# Mutating a minibinder against a Campylobacter repeat protein

The surface covered by this binder is mostly helical, lined with tyrosines, leucines and valines and dotted with asparagines and charged side chains. It belongs to a tetratricopeptide repeat protein from Campylobacter, and the binder is a helical miniprotein of 78 residues.

Target sequence: QKACDGGNALGCYNLGVLYAKGQGVRQDYQKAAQLYQKACDGGNALGCYNLGVLYAKGQGVRQDYQKAAQLYQKACDGGNAVGCYNLGVLYKNSQSFSTAKQYYGKACDLGLQLGCDGYRKLNERGVN

Starting binder: MKTEEEKRRRLDELLEAAEDEVDRIEEETGEELDDMERFDEAIDYALFQEGFEEVLEDNGLTVNRFAAILERRLRERR

Predicted complex (target, then binder):
Amino acid sequence: QKACDGGNALGCYNLGVLYAKGQGVRQDYQKAAQLYQKACDGGNALGCYNLGVLYAKGQGVRQDYQKAAQLYQKACDGGNAVGCYNLGVLYKNSQSFSTAKQYYGKACDLGLQLGCDGYRKLNERGVN
Amino acid sequence: MKTEEEKRRRLDELLEAAEDEVDRIEEETGEELDDMERFDEAIDYALFQEGFEEVLEDNGLTVNRFAAILERRLRERR
Repeated sequence: QKACDGGNALGCYNLGVLYAKGQGVRQDYQKAAQLYQKACDGGNALGCYNLGVLYAKGQGVRQDYQKAAQLYQKACDGGNAVGCYNLGVLYKNSQSFSTAKQYYGKACDLGLQLGCDGYRKLNERGVN
Repeated sequence: MKTEEEKRRRLDELLEAAEDEVDRIEEETGEELDDMERFDEAIDYALFQEGFEEVLEDNGLTVNRFAAILERRLRERR
């Protein structure tokens, strides 16, 4: 906990994981979300990603797909292929197909075959 | 003082646990998840595990490489 209080993004992320799982502390998704936010603000892409998952599922925070997309965007910009992929899925599900194709392509370039598959399927449908 | 064998074993355990979590979800819900849903559940599980970053660092893996390995293993498991 002191590692996080010093503004250490990795420390905040690790503490968030403990609260999310309830390991050594009472499980608390609200606290986990707060810690992941601090980690994300400090540049930890995994913190951004995990917080995005909490917003997408409404765990410890009110479900908010727009907030999840913003957090996945930060993870993706930091080079996290899974963040790019999840962002592609969110845009596809909201029928923003050109944007979905773009992020699937980024995930593909970063090594996820599911991103390549998503890109190809949208390309075959004529999405630009 | 971790040995190379212990580092590898923890990675294998993490991958297997993520794969098993997908099986558990399918068994409890009675739903057959598609490839995307299986990956989503497995990767989220793995990223929420204590020590995830240490396991990757110990094995010289990036998150992207870990995700690619997990994705392939899930496809092969079917």

Every structure and effect described here comes from a computer prediction, and none from an experiment. Each step mutates the best binder so far, called the incumbent.

## Step 1: M36E

M36, in the binder's second helix, rests against target Y85. With glutamate in its place, predicted affinity rises sharply, and this design becomes the incumbent.

E36 keeps the Y85 contact and adds a salt bridge to target K92, while binder E50 picks up target Q23. Glutamate probably suits the site because its carbon stem can lie on the ring while its charge complements the lysine.

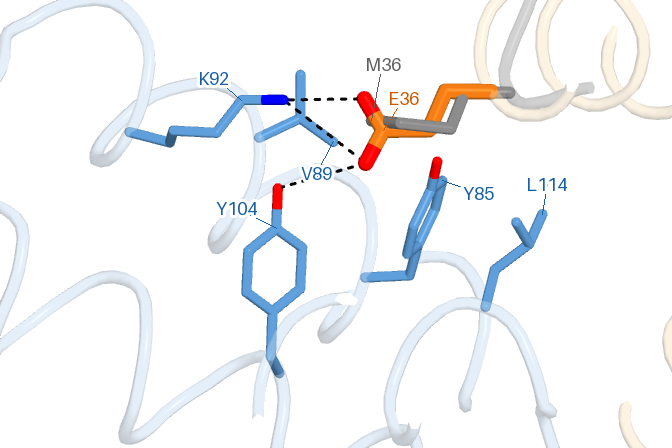
M36E near target Y85, V89 and K92, with the old side chain in gray, the new one in orange and target residues in blue. Only one of the repeated predictions is pictured each time, with dashes for its possible hydrogen bonds; the text goes by what most predictions agree on, which may be fewer bonds.

## Step 2: L47S

Farther along helix 2, L47 lies against target L46 and Y49, and its backbone hydrogen-bonds to target Y13 and N50. Serine is predicted to be harmless but brings no gain, so the incumbent stays.

S47 trades the nonpolar contacts for another hydrogen bond to N50, which may offset their loss. Both backbone bonds survive.

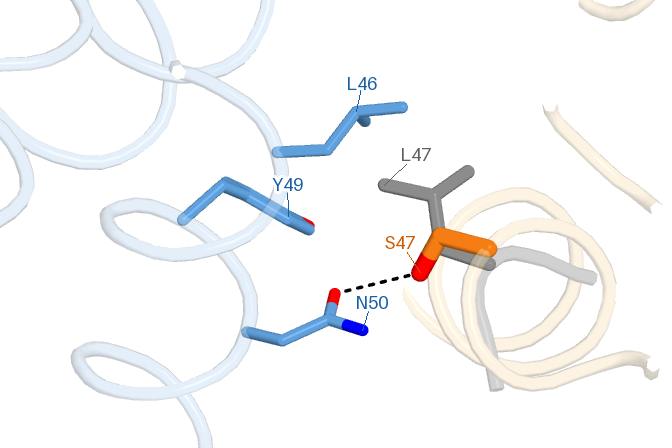
L47S beside target L46, Y49 and N50.

## Step 3: F39M and A67I

F39, in helix 2, nestles among target V82, Y85, L112 and L114, while A67 in helix 4 only grazes V82 and L112. The pair is strongly disfavored by the calculation and is dropped.

The binder can no longer be placed reliably on the target, so there are no new contacts to interpret. Losing the aromatic ring or crowding the same patch with isoleucine could be responsible.

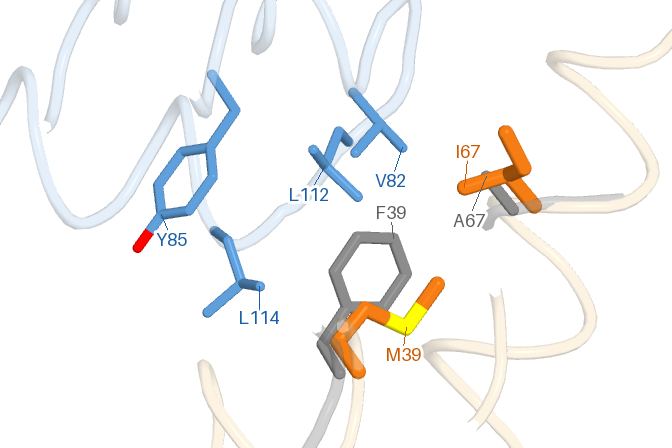
F39M and A67I with target V82, Y85, L112 and L114.

## Step 4: E50D and V63A

E50, in a binder loop, touches target L18 and Q23, and V63 in helix 4 leans on target L46. With both side chains shortened, the design is predicted to bind worse and is set aside.

D50 reaches only Q23, and A63 hardly meets L46. Binder L47 also loses its L46 contact and its backbone bond to target Y13. Thinner packing is a plausible cause, though neither mutation can be singled out.

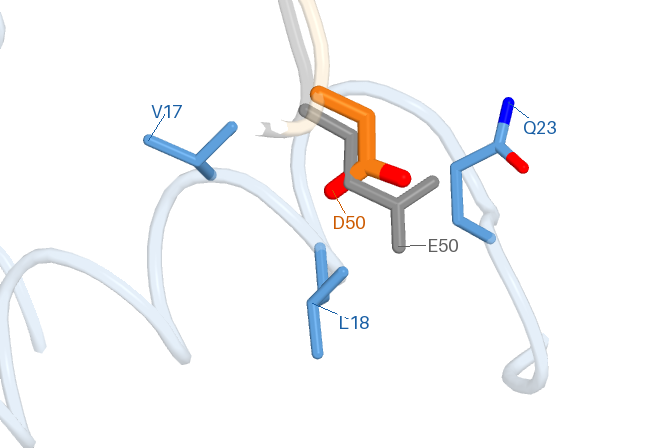
E50D near target V17, L18 and Q23.

## Step 5: E36M and R75N

Binder E36 contacts target Y85 and K92, while R75 in helix 4 touches target Q113 and forms a salt bridge with target D117. Predicted affinity falls steeply with the two mutations, and the incumbent holds.

M36 retains only Y85, and N75 has no lasting contact with the target. Both salt bridges are gone, but reversing step 1 may by itself explain much of the loss.

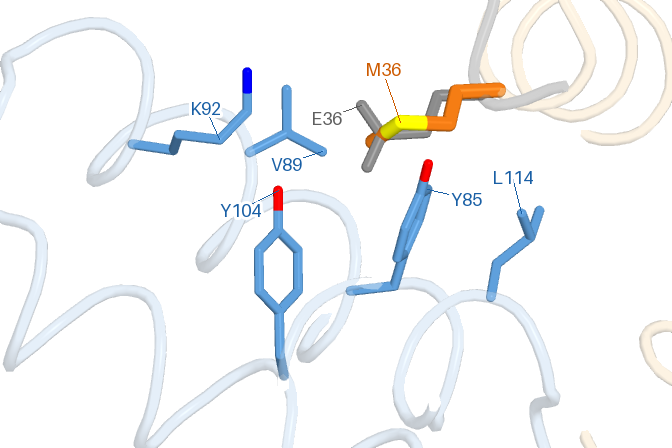
E36M with target Y85, V89 and K92.

## Step 6: V63Y

Binder V63, which sits against target L46, becomes tyrosine. The mutation is predicted to be very harmful, so valine stays.

Y63 keeps L46 and reaches target N80 and V82. However, binder I43 loses V82, and binder D44 and F48 both lose target V53. The large ring seems to win its contacts by displacing helix 2.

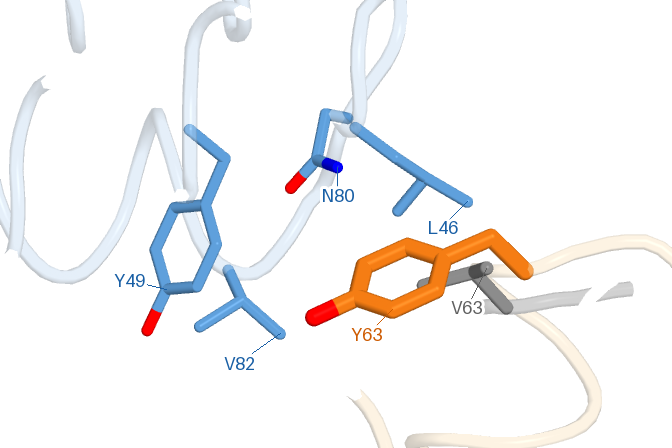
V63Y among target L46, Y49, N80 and V82.

## Step 7: D40M and E53L

D40, in helix 2, just brushes target N86, and E53 in helix 3 lies on target Y13 and L46. The calculation favors this pair, and both mutations carry forward.

L53 has the same partners as the glutamate, M40 lightly touches target Y85 and N86, and binder E36 gains target V89. Leucine is probably a better match than an acid for these largely nonpolar neighbors, although either mutation could supply the gain.

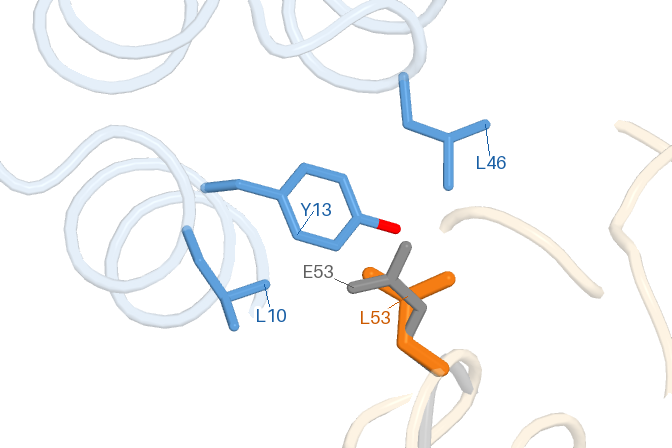
E53L beside target L10, Y13 and L46.

## Step 8: D35L and E36D

In helix 2, D35 skims target L114. Its neighbor E36 now hydrogen-bonds to target Y85, lies against that ring and target V89, and pairs with target K92. Predicted affinity is essentially unchanged by the two mutations, and neither is kept.

L35 settles onto L114, while D36 holds only the hydrogen bond to Y85. The leucine may compensate for the lost contacts, or a negative charge near K92 may be enough without a direct bridge.

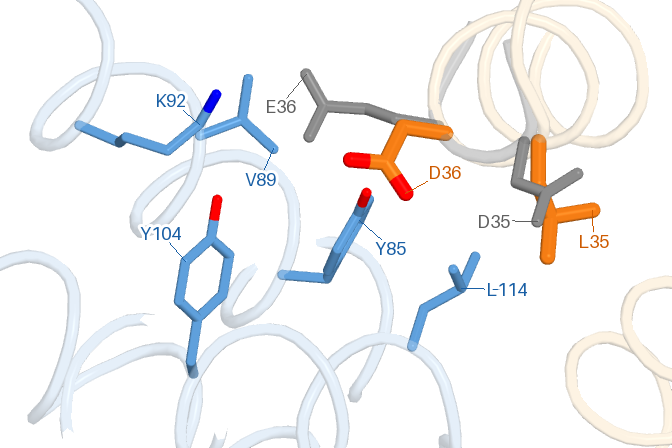
E36D and D35L with target Y85, V89, K92 and L114.

## Step 9: E36V and N64G

Binder E36 engages target Y85, V89 and K92. N64, in helix 4, rests on target A81 and hydrogen-bonds to the target backbone at G79 and A81. The double mutant is predicted to bind much worse and is discarded.

V36 and G64 make only glancing contacts, and binder F39, D44 and E50 each lose a partner. Neither new residue can form side-chain hydrogen bonds, so the loss could arise at either site.

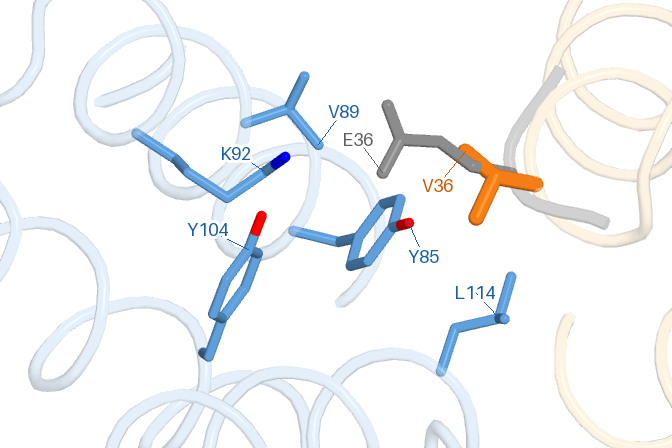
E36V near target Y85, K92 and L114.

## Step 10: F39Y

This mutation adds a hydroxyl to binder F39, the ring surrounded by target V82, Y85, L112 and L114. Predicted affinity falls sharply, and phenylalanine remains.

Y39 loses V82 while keeping the other three. The hydrophobic pocket likely has little room for the hydroxyl and offers it little in exchange for leaving water.

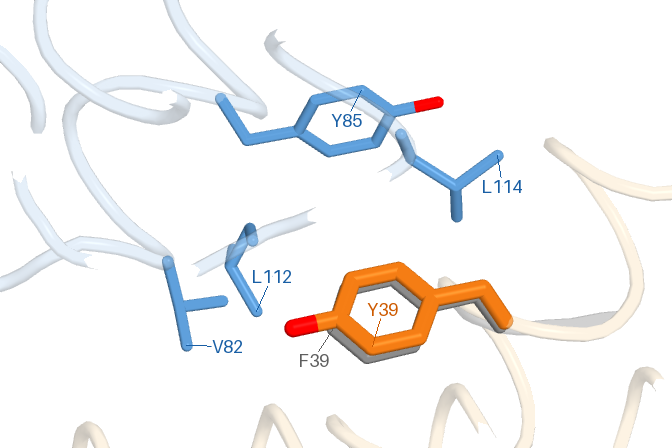
F39Y among target V82, Y85, L112 and L114.

## Step 11: E50P and L53V

The binder's loop residue E50 touches target L18 and Q23, while its L53 sits on target Y13 and L46. Together the mutations are predicted to be helpful, giving a new incumbent.

P50 adds target V17 and K21 to the earlier contacts, and binder V53 keeps Y13 while exchanging L46 for target L10. Proline may stiffen the loop and offer a compact nonpolar surface, but its effect cannot be separated from the valine's.

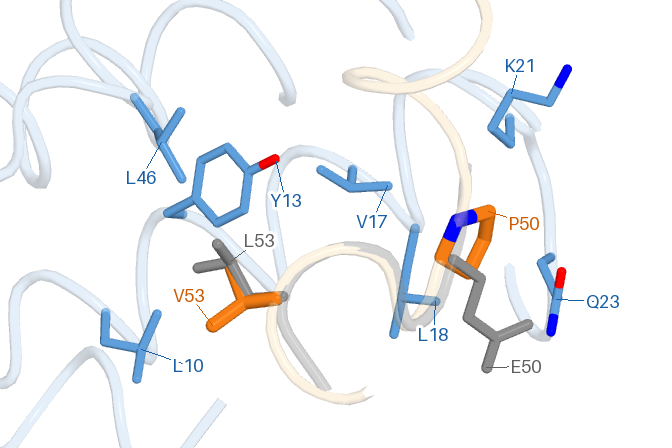
E50P and L53V with target L10, Y13, V17, L18, K21 and Q23.

## Step 12: E36L

Leucine replaces binder E36, the partner of target Y85, V89 and K92. The calculation disfavors it, and the glutamate is retained.

L36 still covers Y85 and V89 but makes neither the hydrogen bond nor the salt bridge. This suggests that the acidic tip supplies something packing alone does not.

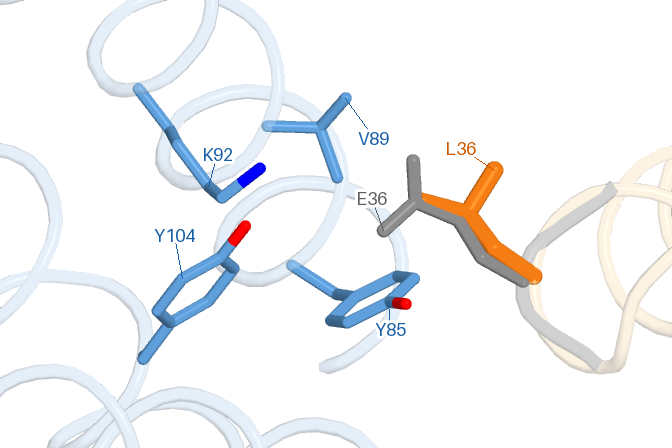
E36L beside target Y85, V89 and K92.

## Step 13: M40W and L47N

Binder M40 by now lies against target Y85 and N86. Binder L47 touches target Y49, with backbone bonds to target Y13 and N50. Changing both is predicted to be very harmful, so the incumbent stands.

W40 shifts to target N86 and V89, and N47 loses the backbone bond to N50. Binder E36 loses V89, although binder D44 gains a salt bridge to target K57. Since serine is tolerated at 47, the bulky tryptophan is a suspect, but asparagine may carry its own cost.

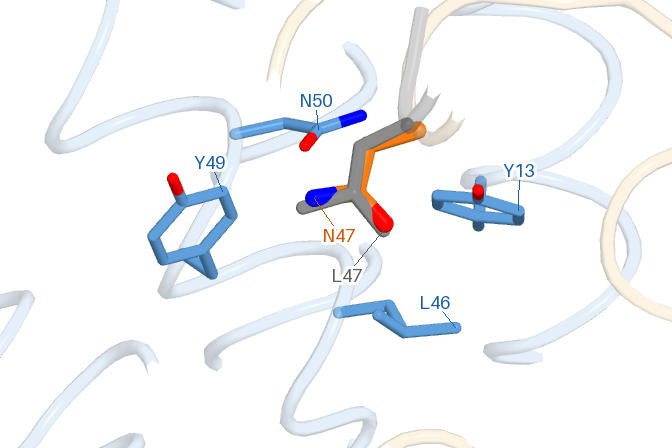
L47N with target Y13, L46, Y49 and N50.

## Step 14: E36W

Tryptophan takes the place of binder E36 beside target Y85, V89 and K92. This design is predicted to bind worse and is not kept.

Like leucine, W36 contacts Y85 and V89 without the polar bonds. A larger surface apparently cannot make up for the missing acid.

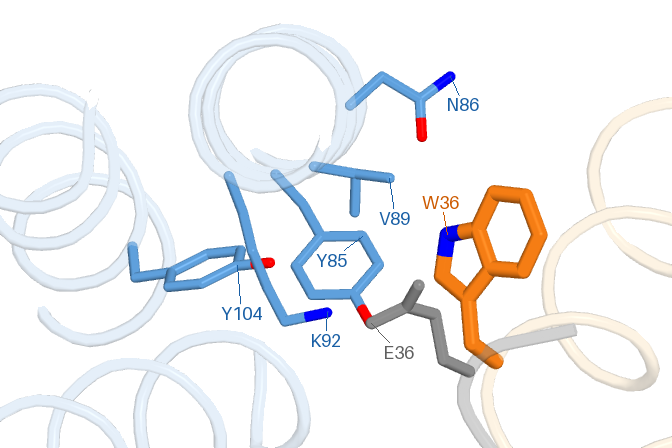
E36W near target Y85, N86, V89 and K92.

## Step 15: D35F and R75Q

Binder D35 grazes target L114, and binder R75 now only brushes target Q113, L114 and D117. The calculation is indifferent to this pair, leaving the incumbent in place.

F35 lies on L114, and Q75 finds no steady partner. Binder E36 loses target V89 and its bridge to target K92, and binder F39 loses target Y85. The new packing may balance these losses, or, as in step 8, an acid near K92 may suffice.

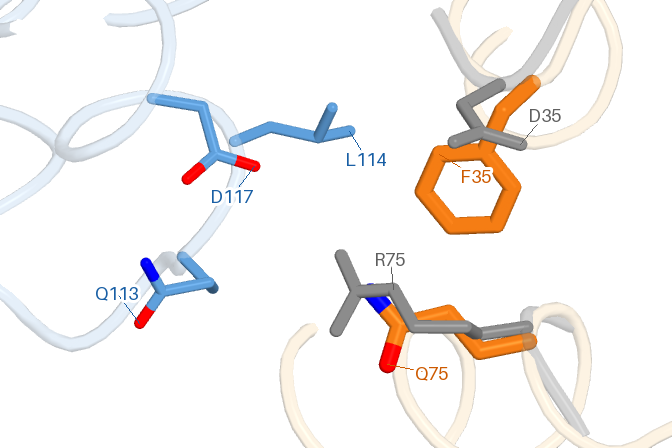
D35F and R75Q with target Q113, L114 and D117.

## Step 16: I43Y and N64I

I43, in helix 2, touches target V82, while binder N64 bonds to the target backbone at G79 and A81. Predicted affinity falls a long way, and both mutations are dropped.

Y43 keeps V82 and adds target Y49, but I64 loses both hydrogen bonds. Binder E36 and F39 each shed a contact, and binder L47 loses its backbone bond to target N50. Crowding at 43 and the missing amide at 64 could both contribute.

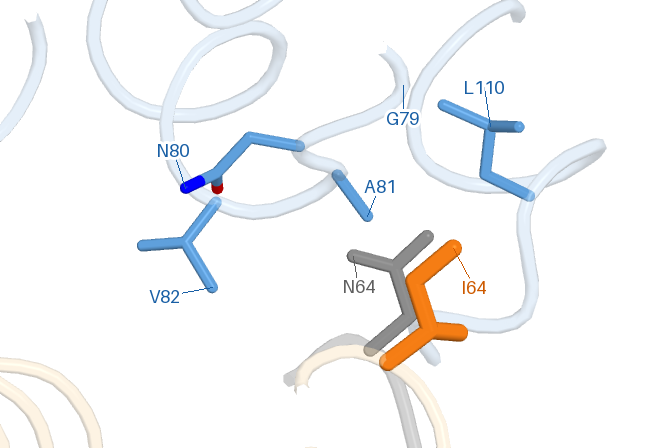
N64I beside target G79, A81 and L110.

## The final design: M36E, D40M, E50P and E53V

The best design is the incumbent from step 11, which is predicted to bind far better than the start and has a confidently modelled interface.

Final binder: MKTEEEKRRRLDELLEAAEDEVDRIEEETGEELDDEERFMEAIDYALFQPGFVEVLEDNGLTVNRFAAILERRLRERR

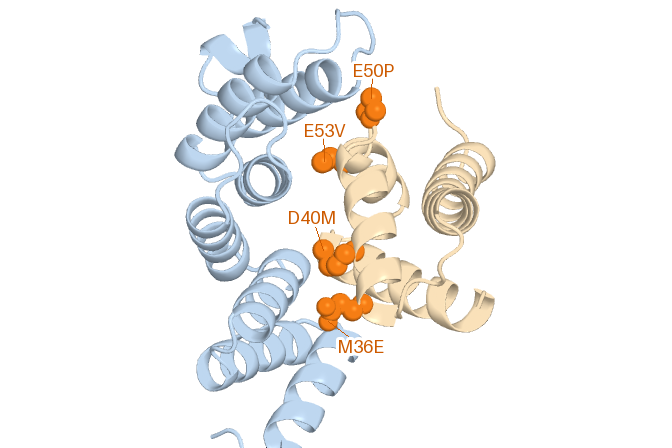
The final complex, with the target in pale blue, the binder in pale orange and side chains that differ from the start as orange spheres.

## What this target wants from a binder

The predictions favor an acid at binder position 36, facing target Y85 and K92. Glutamate outperforms methionine, leucine and tryptophan, while aspartate is tolerated alongside D35L. They also favor phenylalanine at 39, in the pocket formed by target V82, Y85, L112 and L114, and a compact valine at 63 against target L46. Tyrosine is strongly disfavored at both 39 and 63.

Paired mutations give less certain support to methionine at binder position 40, proline at 50 and a modest nonpolar side chain at 53. They also point to keeping asparagine at 64, where it bonds to the target backbone. Binder positions 35 and 75 look more forgiving, and 47 accepts serine with its backbone bonds intact. Binder D44, F48 and E71 make several contacts each but are untested, and I43 is changed only together with N64.

Overall, the predictions favor snug nonpolar packing combined with well-placed polar groups. They argue against stripping those polar groups away, and against bulky side chains that gain contacts at the expense of helix 2.